# Designing a minibinder for a DJ-1/PfpI family protein

The target is a DJ-1/PfpI family protein from an Anaerolineales bacterium.

Target sequence: MSHNKQMTLPDILILVAPHFEEKAVVYCLSTLRQQGLLVSLVSITPGKVQSRRGMSLCPDASLSEMEDLLATAPADKHQLVLLAGGADCAATILADPRTHYLVQRVLQRGGWLATMAETYELVRETGLLHADWLDRFLRQGSGVETAVFVQQIVDCMAAI

Starting binder sequence: SRREREIASLEDQLESTRRQLRFWKRVRKRARNAPDANSPDGKKRIQDITDFMEVLKKRERSLERRLAALR

The two are predicted to dock like this:
């Protein structure tokens, strides 16, 4: 279980749920942190979260803790929320109302939503994105390797 | 014009809100049909979805009123 009671305001939130694709998530987390970005691993379930192939990770925060932190964030702090794949993980994340509260707050503040390729269609189904937010939606295109996608995230954050 | 841009933005937000309501109706239906629907966790999940749908319905009504005032 995460005991992180002192959280810095992250640049990037990686949302995970049970059955997350561990190879892609760990690569994103590690590479983005190596770039000097403040990255929080955020789980929708309490305690440790287990990946698709059985890796257990301790998240940095729960969804509720992150919502509370972001409620106090400066209005001009731009953040990126990354929805982890695979399909089962993304479906679980998107079926939690707290995810919708969080994503809307980030987008309303001028932030970004990013999705791994297998989660794009699930995001479309939710109706979350209206026209004002479409240019701040970064999706991993079909056939785009994780390393290329992470560089797109880095470039996005540098332009802010 | 500024007024025209505001109307278009509110219309997009209203459509988004209505799409979200349709999505959450489906999610709630699945939660009600799940094997654990009558467990404490299942009941809480259904209630949380219902509460969020009420937030969306209030937002829908607010957007409709704002559009009516501008049109």
């Amino acid at each position: 279980m995460s005991h992180n009671k002192q959280m810095t305001l992250p640049d990037i939130l990686i949302l995970v749920a049970p059955h997350f694709e561990e190879k892609a998530v760990v690569y994103c987390l590690s590479t983005l942190r190596q770039q000097g970005l403040l990255v929080s691993l955020v789980s929708i379930t309490p305690g440790k979260v287990q990946s698709r192939r059985g890796m257990s990770l301790c998240p940095d925060a729960s969804l509720s803790e992150m919502e509370d932190l972001l409620a106090t964030a400066p209005a001009d702090k731009h953040q990126l929320v990354l929805l982890a794949g695979g399909a089962d993980c993304a479906a679980t994340i998107l079926a939690d109302p707290r995810t919708h509260y969080l994503v809307q707050r980030v987008l309303q503040r001028g932030g970004w939503l990013a999705t791994m390729a297998e989660t794009y269609e699930l995001v479309r189904e939710t109706g979350l994105l209206h026209a004002d937010w479409l240019d701040r939606f970064l999706r991993q295109g079909s056939g785009v390797e994780t390393a290329v996608f992470v560089q797109q995230i880095v470039d996005c954050m540098a332009a802010i | 014009s500024r007024r025209e841009r505001e109307i278009a933005s509110l219309e997009d937000q209203l459509e988004s809100t209505r799409r979200q309501l349709r999505f959450w109706k489906r999610v709630r239906k699945r939660a009600r049909n799940a094997p654990d629907a009558n467990s404490p966790d299942g009941k809480k999940r259904i209630q949380d979805i219902t509460d969020f749908m009420e937030v969306l319905k209030k937002r829908e009504r607010s957007l409709e009123r704002r559009l009516a005032a501008l049109r």

Every structure here is a computed model of the binder with its target, and every outcome is a prediction, not a measurement.

## Candidate 1

Q: With the starting binder as the reference, what does V to D at position 55 do?

A: Computed binding goes up. On the binder's second helix, V55 only grazes the target's Y101, whereas D55 hydrogen-bonds to it. A carboxylate is a natural partner for a tyrosine hydroxyl, which may outweigh the binder's F23 losing contact with target H100. This becomes the reference.

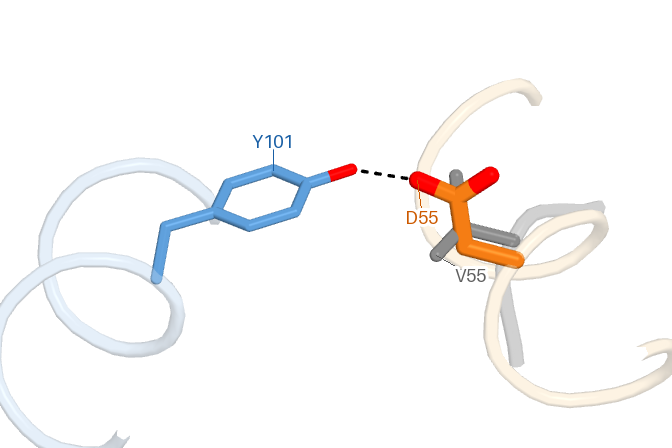
V to D at position 55 beside target Y101, with the old side chain in gray, the new one in orange and target residues in blue. The close-ups each come from a single predicted structure, whose polar contacts are dashed; the text counts only contacts that most of the models share.

## Candidate 2

Q: What about Q to N at position 20, W to V at 24 and F to L at 52?

A: The candidate ranks far lower, and the model cannot place it reliably. In the reference, Q20 hydrogen-bonds to target Q104, while W24 and F52 both lie against target P97 and H100. Removing both aromatic side chains plausibly leaves that patch uncovered, though no mutation is tested alone.

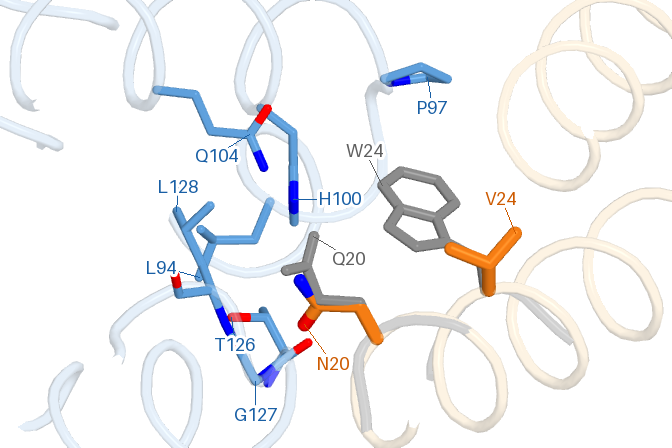
Q to N at 20 and W to V at 24, overlaid on the reference pose, near target P97, H100 and Q104.

## Candidate 3

Q: How does D to R at position 55 compare?

A: It is a predicted loss. R55 still hydrogen-bonds to target Y101 and also leans against it, so the contacts alone don't explain the drop. A short, acidic side chain may suit this spot better than a long, positive one. D55 stays.

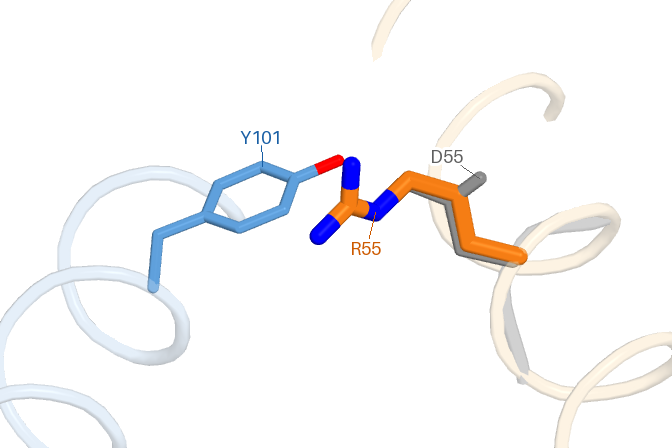
D to R at position 55 beside target Y101.

## Candidate 4

Q: What comes of D to S at position 12, with F to Y at both 23 and 52?

A: The candidate ranks higher and becomes the reference. On the first helix, S12 keeps the hydrogen bond to target A131's backbone with less surrounding contact. Y23 stays against target T126, leaves E125 and bonds to the backbone of L94. Y52 retains target P97, H100 and Y101 and adds a hydrogen bond to Q104. Tyrosine offers a hydroxyl without sacrificing the ring, but the credit cannot be divided here.

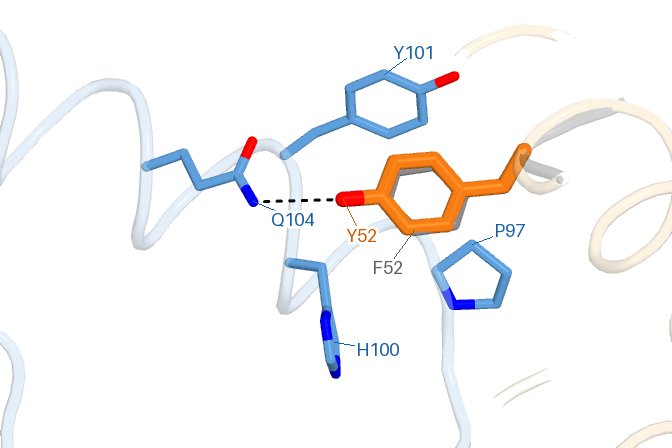
F to Y at position 52 with target P97, H100, Y101 and Q104.

## Candidate 5

Q: Does R to K at position 19 make a difference?

A: Computed binding holds about level. Both long, positive side chains hydrogen-bond to the backbone of target R124 and rest against G127, so either seems able to do the job. The reference keeps R19.

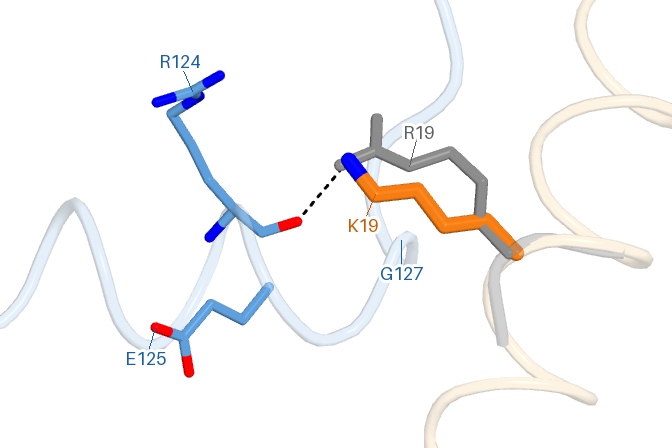
R to K at position 19 near target R124, E125 and G127.

## Candidate 6

Q: And E to R at position 15?

A: The ranking is essentially unchanged. Neither residue makes lasting contact with the target, which probably explains why this first-helix position tolerates a charge reversal. E15 stays.

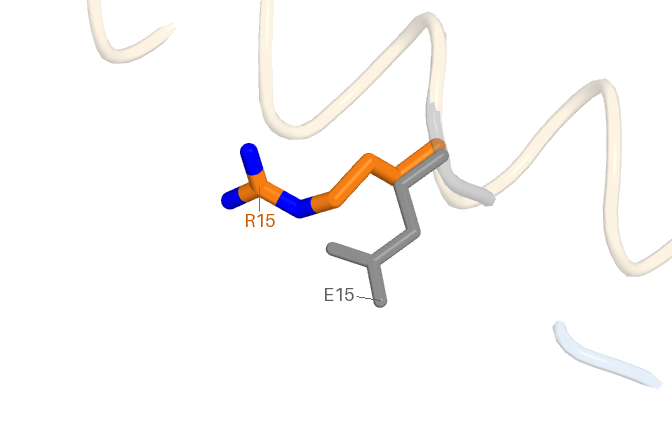
E to R at position 15, with no target residue close enough to draw.

## Candidate 7

Q: What happens with Q to R at position 13, S to N at 16 and D to T at 55?

A: The predicted loss is large. R13 still meets target H130, but N16 moves its hydrogen bond from the backbone of target G127 to that of L129, and T55 hardly reaches target Y101. The binder's Q20 gives up target Q104 and L128 for G127's backbone, while R19 gains target E125 and T126. The shifts suggest a disturbed fit, with no single cause isolated.

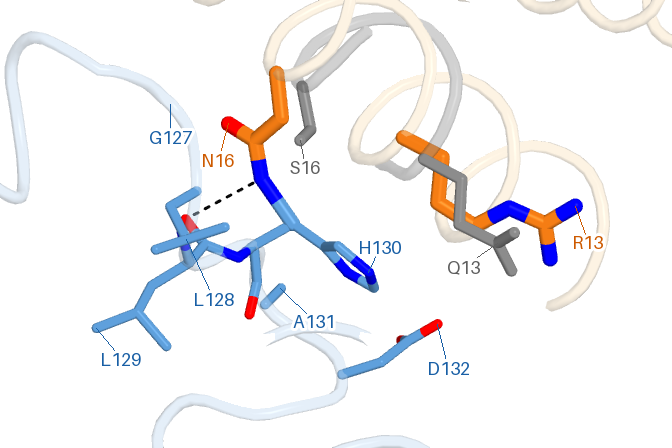
S to N at 16 and Q to R at 13 beside target G127 through D132.

## Candidate 8

Q: How about S to L at position 12, S to A at 16 and Y to L at 23?

A: By the model, this candidate is far less likely to bind, and its position on the target is uncertain. The mutations remove hydroxyls from residues that bond to the target backbone at A131, G127 and L94, respectively. Hydrocarbon side chains cannot replace those bonds, and leucine also lacks Y23's ring. Any of these losses could contribute.

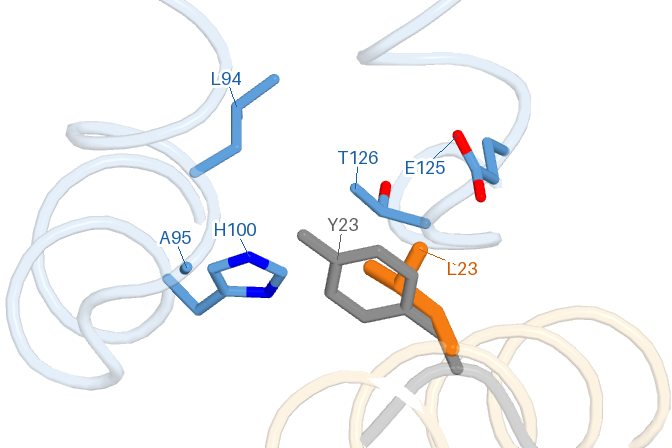
Y to L at position 23, overlaid on the reference pose, near target L94, H100 and T126.

## Candidate 9

Q: What follows from S to D at position 16, Q to Y at 20 and Y to H at 23?

A: Computed binding falls sharply, with no trustworthy arrangement to inspect. All three positions face the target's T126 to L128 stretch in the reference. A charge at 16, a bulky ring at 20 or a smaller, more polar ring at 23 could each upset that fit.

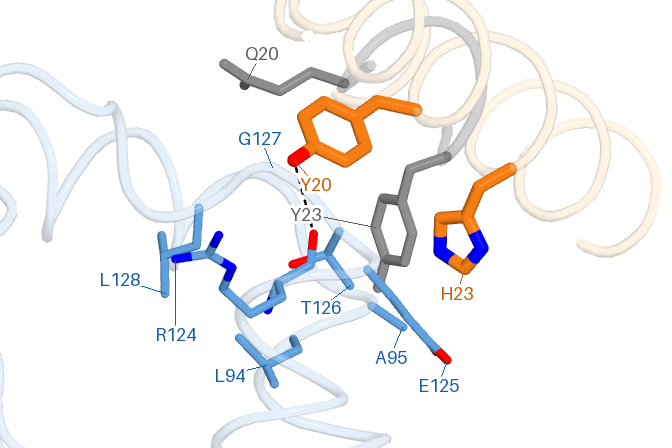
Q to Y at 20 and Y to H at 23 near target L94, A95 and R124 through L128.

## Candidate 10

Q: Where do S to P at position 16, Y to F at 52 and R to V at 59 lead?

A: The candidate ranks far worse, and the model finds no convincing way to dock it. Proline tends to disrupt a helix and cannot supply S16's hydrogen bond to target G127. The other mutations remove the groups through which Y52 and R59 bond to target Q104. Their separate effects are unknown.

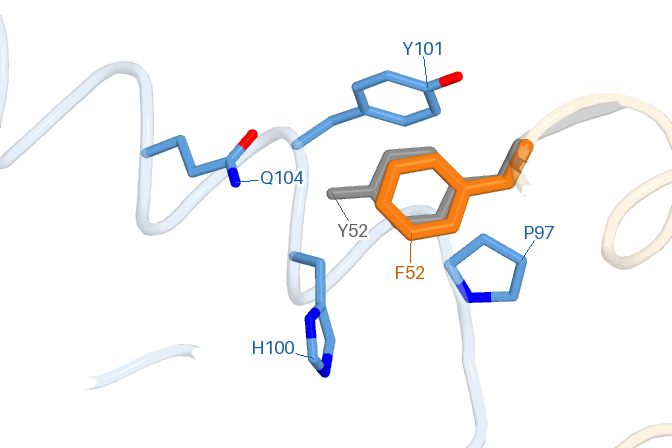
Y to F at position 52 near target P97, H100, Y101 and Q104.

## Candidate 11

Q: What does S to N at position 16 do alone?

A: It brings a large predicted loss. N16 keeps the hydrogen bond to target G127's backbone and the contact with H130, and presses against G127 too, while the binder's Q20 loses target L128. Preserving the bond is not enough: the larger side chain may crowd this loop. This mutation could account for much of candidate 7's drop.

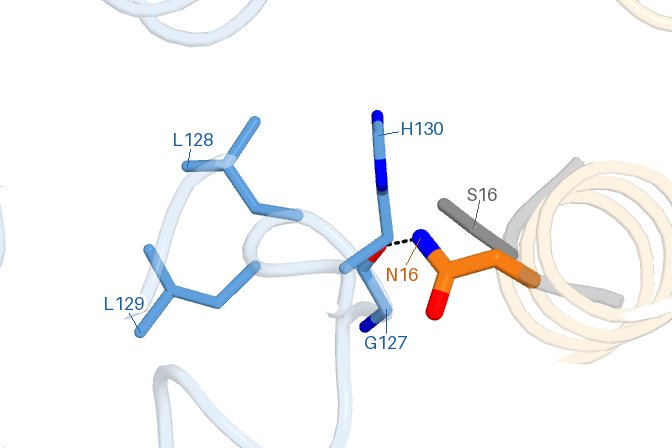
S to N at position 16 beside target G127, L128, L129 and H130.

## Candidate 12

Q: What about S to T at position 9, S to V at 16 and V to L at 27?

A: This candidate ranks much lower. L27 makes fuller contact with target A95, but T9 loses the hydrogen bond to target D132, and V16 loses the one to G127. The binder's S12, Q13 and Q20 also lose target A131, H130 and L128, respectively. A branched residue at 16 may unseat this part of the helix, though it is not tested alone.

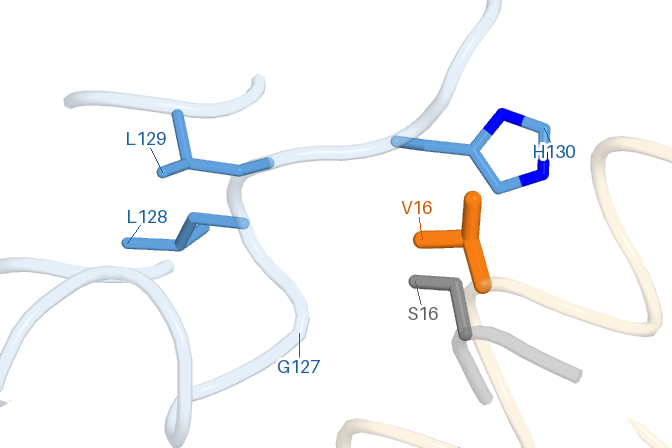
S to V at position 16 beside target G127 through H130.

## Candidate 13

Q: How does S to L at position 16 fare by itself?

A: Computed binding goes down steeply. L16 touches target G127 and H130 but has no hydroxyl to bond with the backbone. Other hydrogen bonds vanish too: binder S9 to target D132, S12 to A131 and Q20 to Q104. As with asparagine, extra bulk here seems to spoil the fit along the helix. S16 stays.

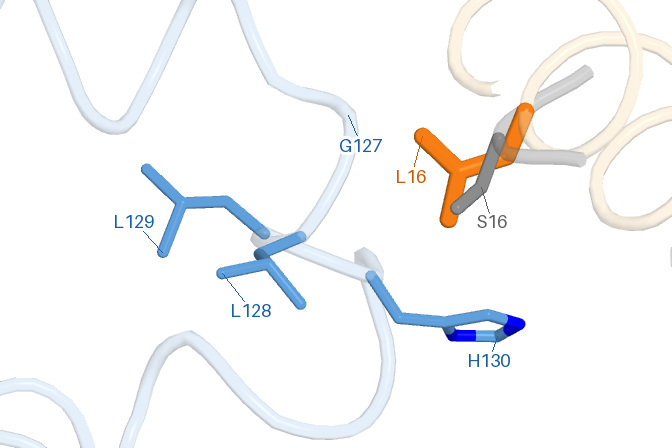
S to L at position 16 beside target G127 through H130.

## Candidate 14

Q: What is the effect of Y to F at position 23?

A: The two rank about the same. F23 gives up the hydrogen bond to target L94's backbone, keeps T126 and picks up H100. The ring appears to matter more than the hydroxyl, which suggests candidate 4 owes its predicted gain mainly to position 12, 52 or both. The reference keeps Y23.

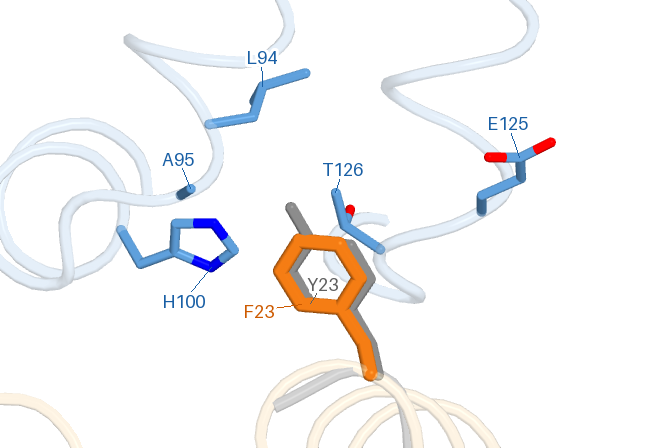
Y to F at position 23 near target L94, H100 and T126.

## Candidate 15

Q: What happens with R to L at position 26 and D to E at both 48 and 55?

A: The model rates this candidate less likely to bind. L26 loses arginine's faint contact with target E125, along with a charge that complements it. E48, like D48, only skims target P97, and the binder's I49 loses contact with that proline. E55 keeps the hydrogen bond to target Y101 and rests against it, much as R55 does. Extra length at 55 may be unhelpful, but the other mutations could be responsible.

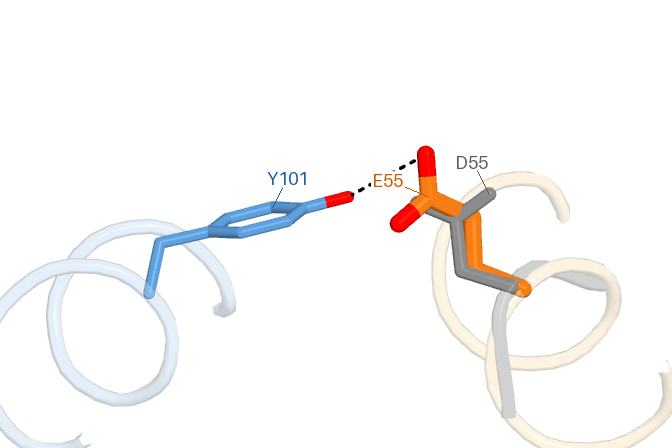
D to E at position 55 beside target Y101.

## Candidate 16

Q: How do Q to Y at position 13, Q to L at 20 and Y to L at 52 work together?

A: The result is a large predicted loss, with no dependable placement on the target. Leucines cannot reproduce the hydrogen bonds from Q20 and Y52 to target Q104. Position 52 also loses its ring, as in candidate 2, while 13 gains bulk beside target H130. Which matters most is unresolved.

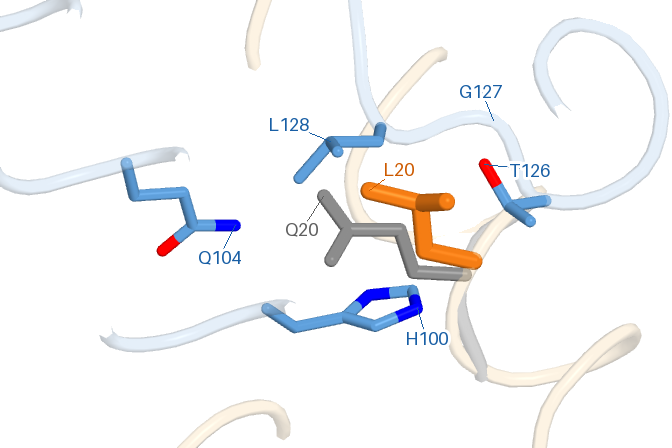
Q to L at position 20, overlaid on the reference pose, near target H100, Q104 and T126 through L128.

## Candidate 17

Q: What does Y to T at position 23 do?

A: Computed binding drops a long way, and the model no longer settles on a clear complex. Threonine has a hydroxyl but is probably too short to span target L94 and T126. Since phenylalanine is tolerated, the missing ring is the likely cause. Y23 stays.

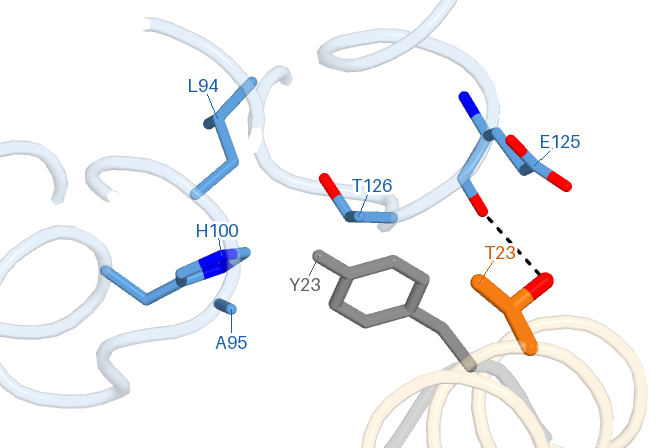
Y to T at position 23 near target L94, H100 and T126.

## Candidate 18

Q: Does R to K at position 59 change anything?

A: The ranking scarcely moves. R59, on the second helix, hydrogen-bonds to target Q104, whereas K59 only brushes it. That bond seems dispensable, at least with a positive residue still in place. The reference keeps R59.

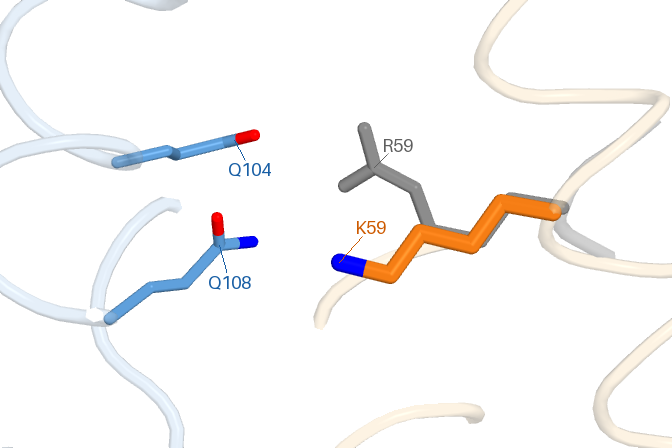
R to K at position 59 near target Q104 and Q108.

## Candidate 19

Q: What comes of Q to N at position 20, W to F at 24 and R to Y at 45?

A: This is a predicted gain, and it becomes the reference. N20 trades target Q104 and L128 for hydrogen bonds to H100 and the backbone of T126, staying against G127. F24 covers target A95 through P97 and H100, as tryptophan does. Y45 bonds to target A95's backbone, where R45 has no consistent contact. The binder's R19 also gains target E125 and T126, and Y23 settles against L94.

No single mutation can claim the credit. N20 also appears in candidate 2, so that drop may owe more to the rings lost at 24 and 52.

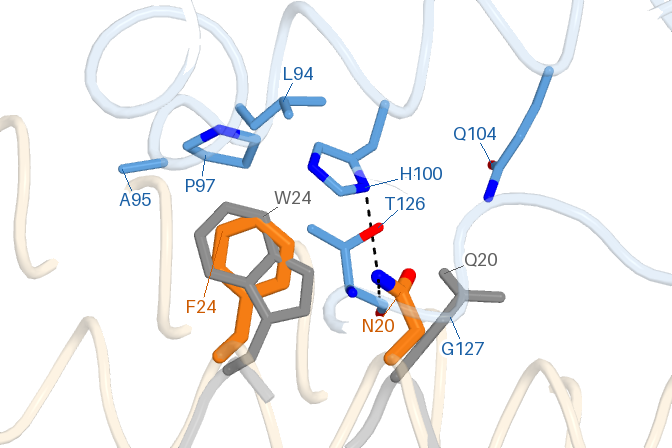
W to F at 24 and Q to N at 20 near target A95, P97, H100, Q104 and T126.

## The final design

Candidate 19, which carries forward the mutations of candidates 1 and 4, is the best overall. It ranks far higher than the starting binder, and the model is confident in its interface.

Final binder sequence: SRREREIASLESQLESTRRNLRYFKRVRKRARNAPDANSPDGKKYIQDITDYMEDLKKRERSLERRLAALR

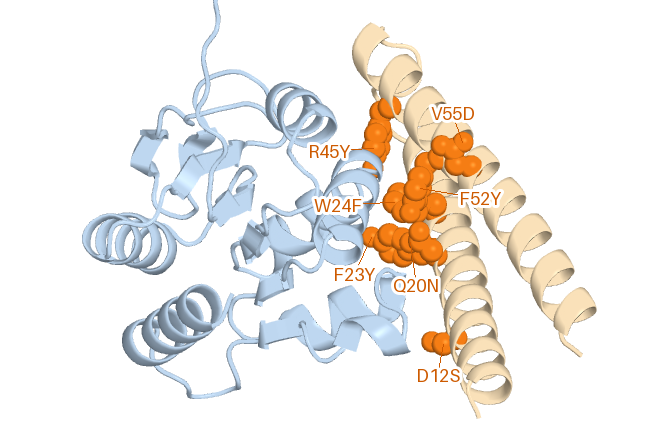
The final complex, with the target in pale blue, the binder in pale orange and side chains that differ from the start as orange spheres.

## What this target wants

Along the target's G127 to H130 loop, the predictions favor a small, polar residue at binder position 16. Every candidate replacing S16 ranks far worse, including those with asparagine or leucine alone. Nearby, binder S9 and S12 bond to target D132 and A131. Position 20 is best served by an amide, with asparagine in the top design.

Over the target surface formed by L94 to Y101 and T126, the predictions favor aromatic rings: tyrosine or phenylalanine at binder position 23, phenylalanine or tryptophan at 24, and tyrosine at 52. Evidence is most direct at 23, as 24 and 52 change only in combinations. The same caution applies to binder Y45 and its bond to target A95.

Opposite target Y101, the model prefers aspartate at binder position 55 to valine or arginine. Positions 19 and 59 accept arginine or lysine, 15 tolerates a charge reversal, and binder R26 forms a salt bridge with target E125 in the final model.

The predictions argue against enlarging position 16, removing the aromatic rings, or assuming that a preserved hydrogen bond means a preserved fit.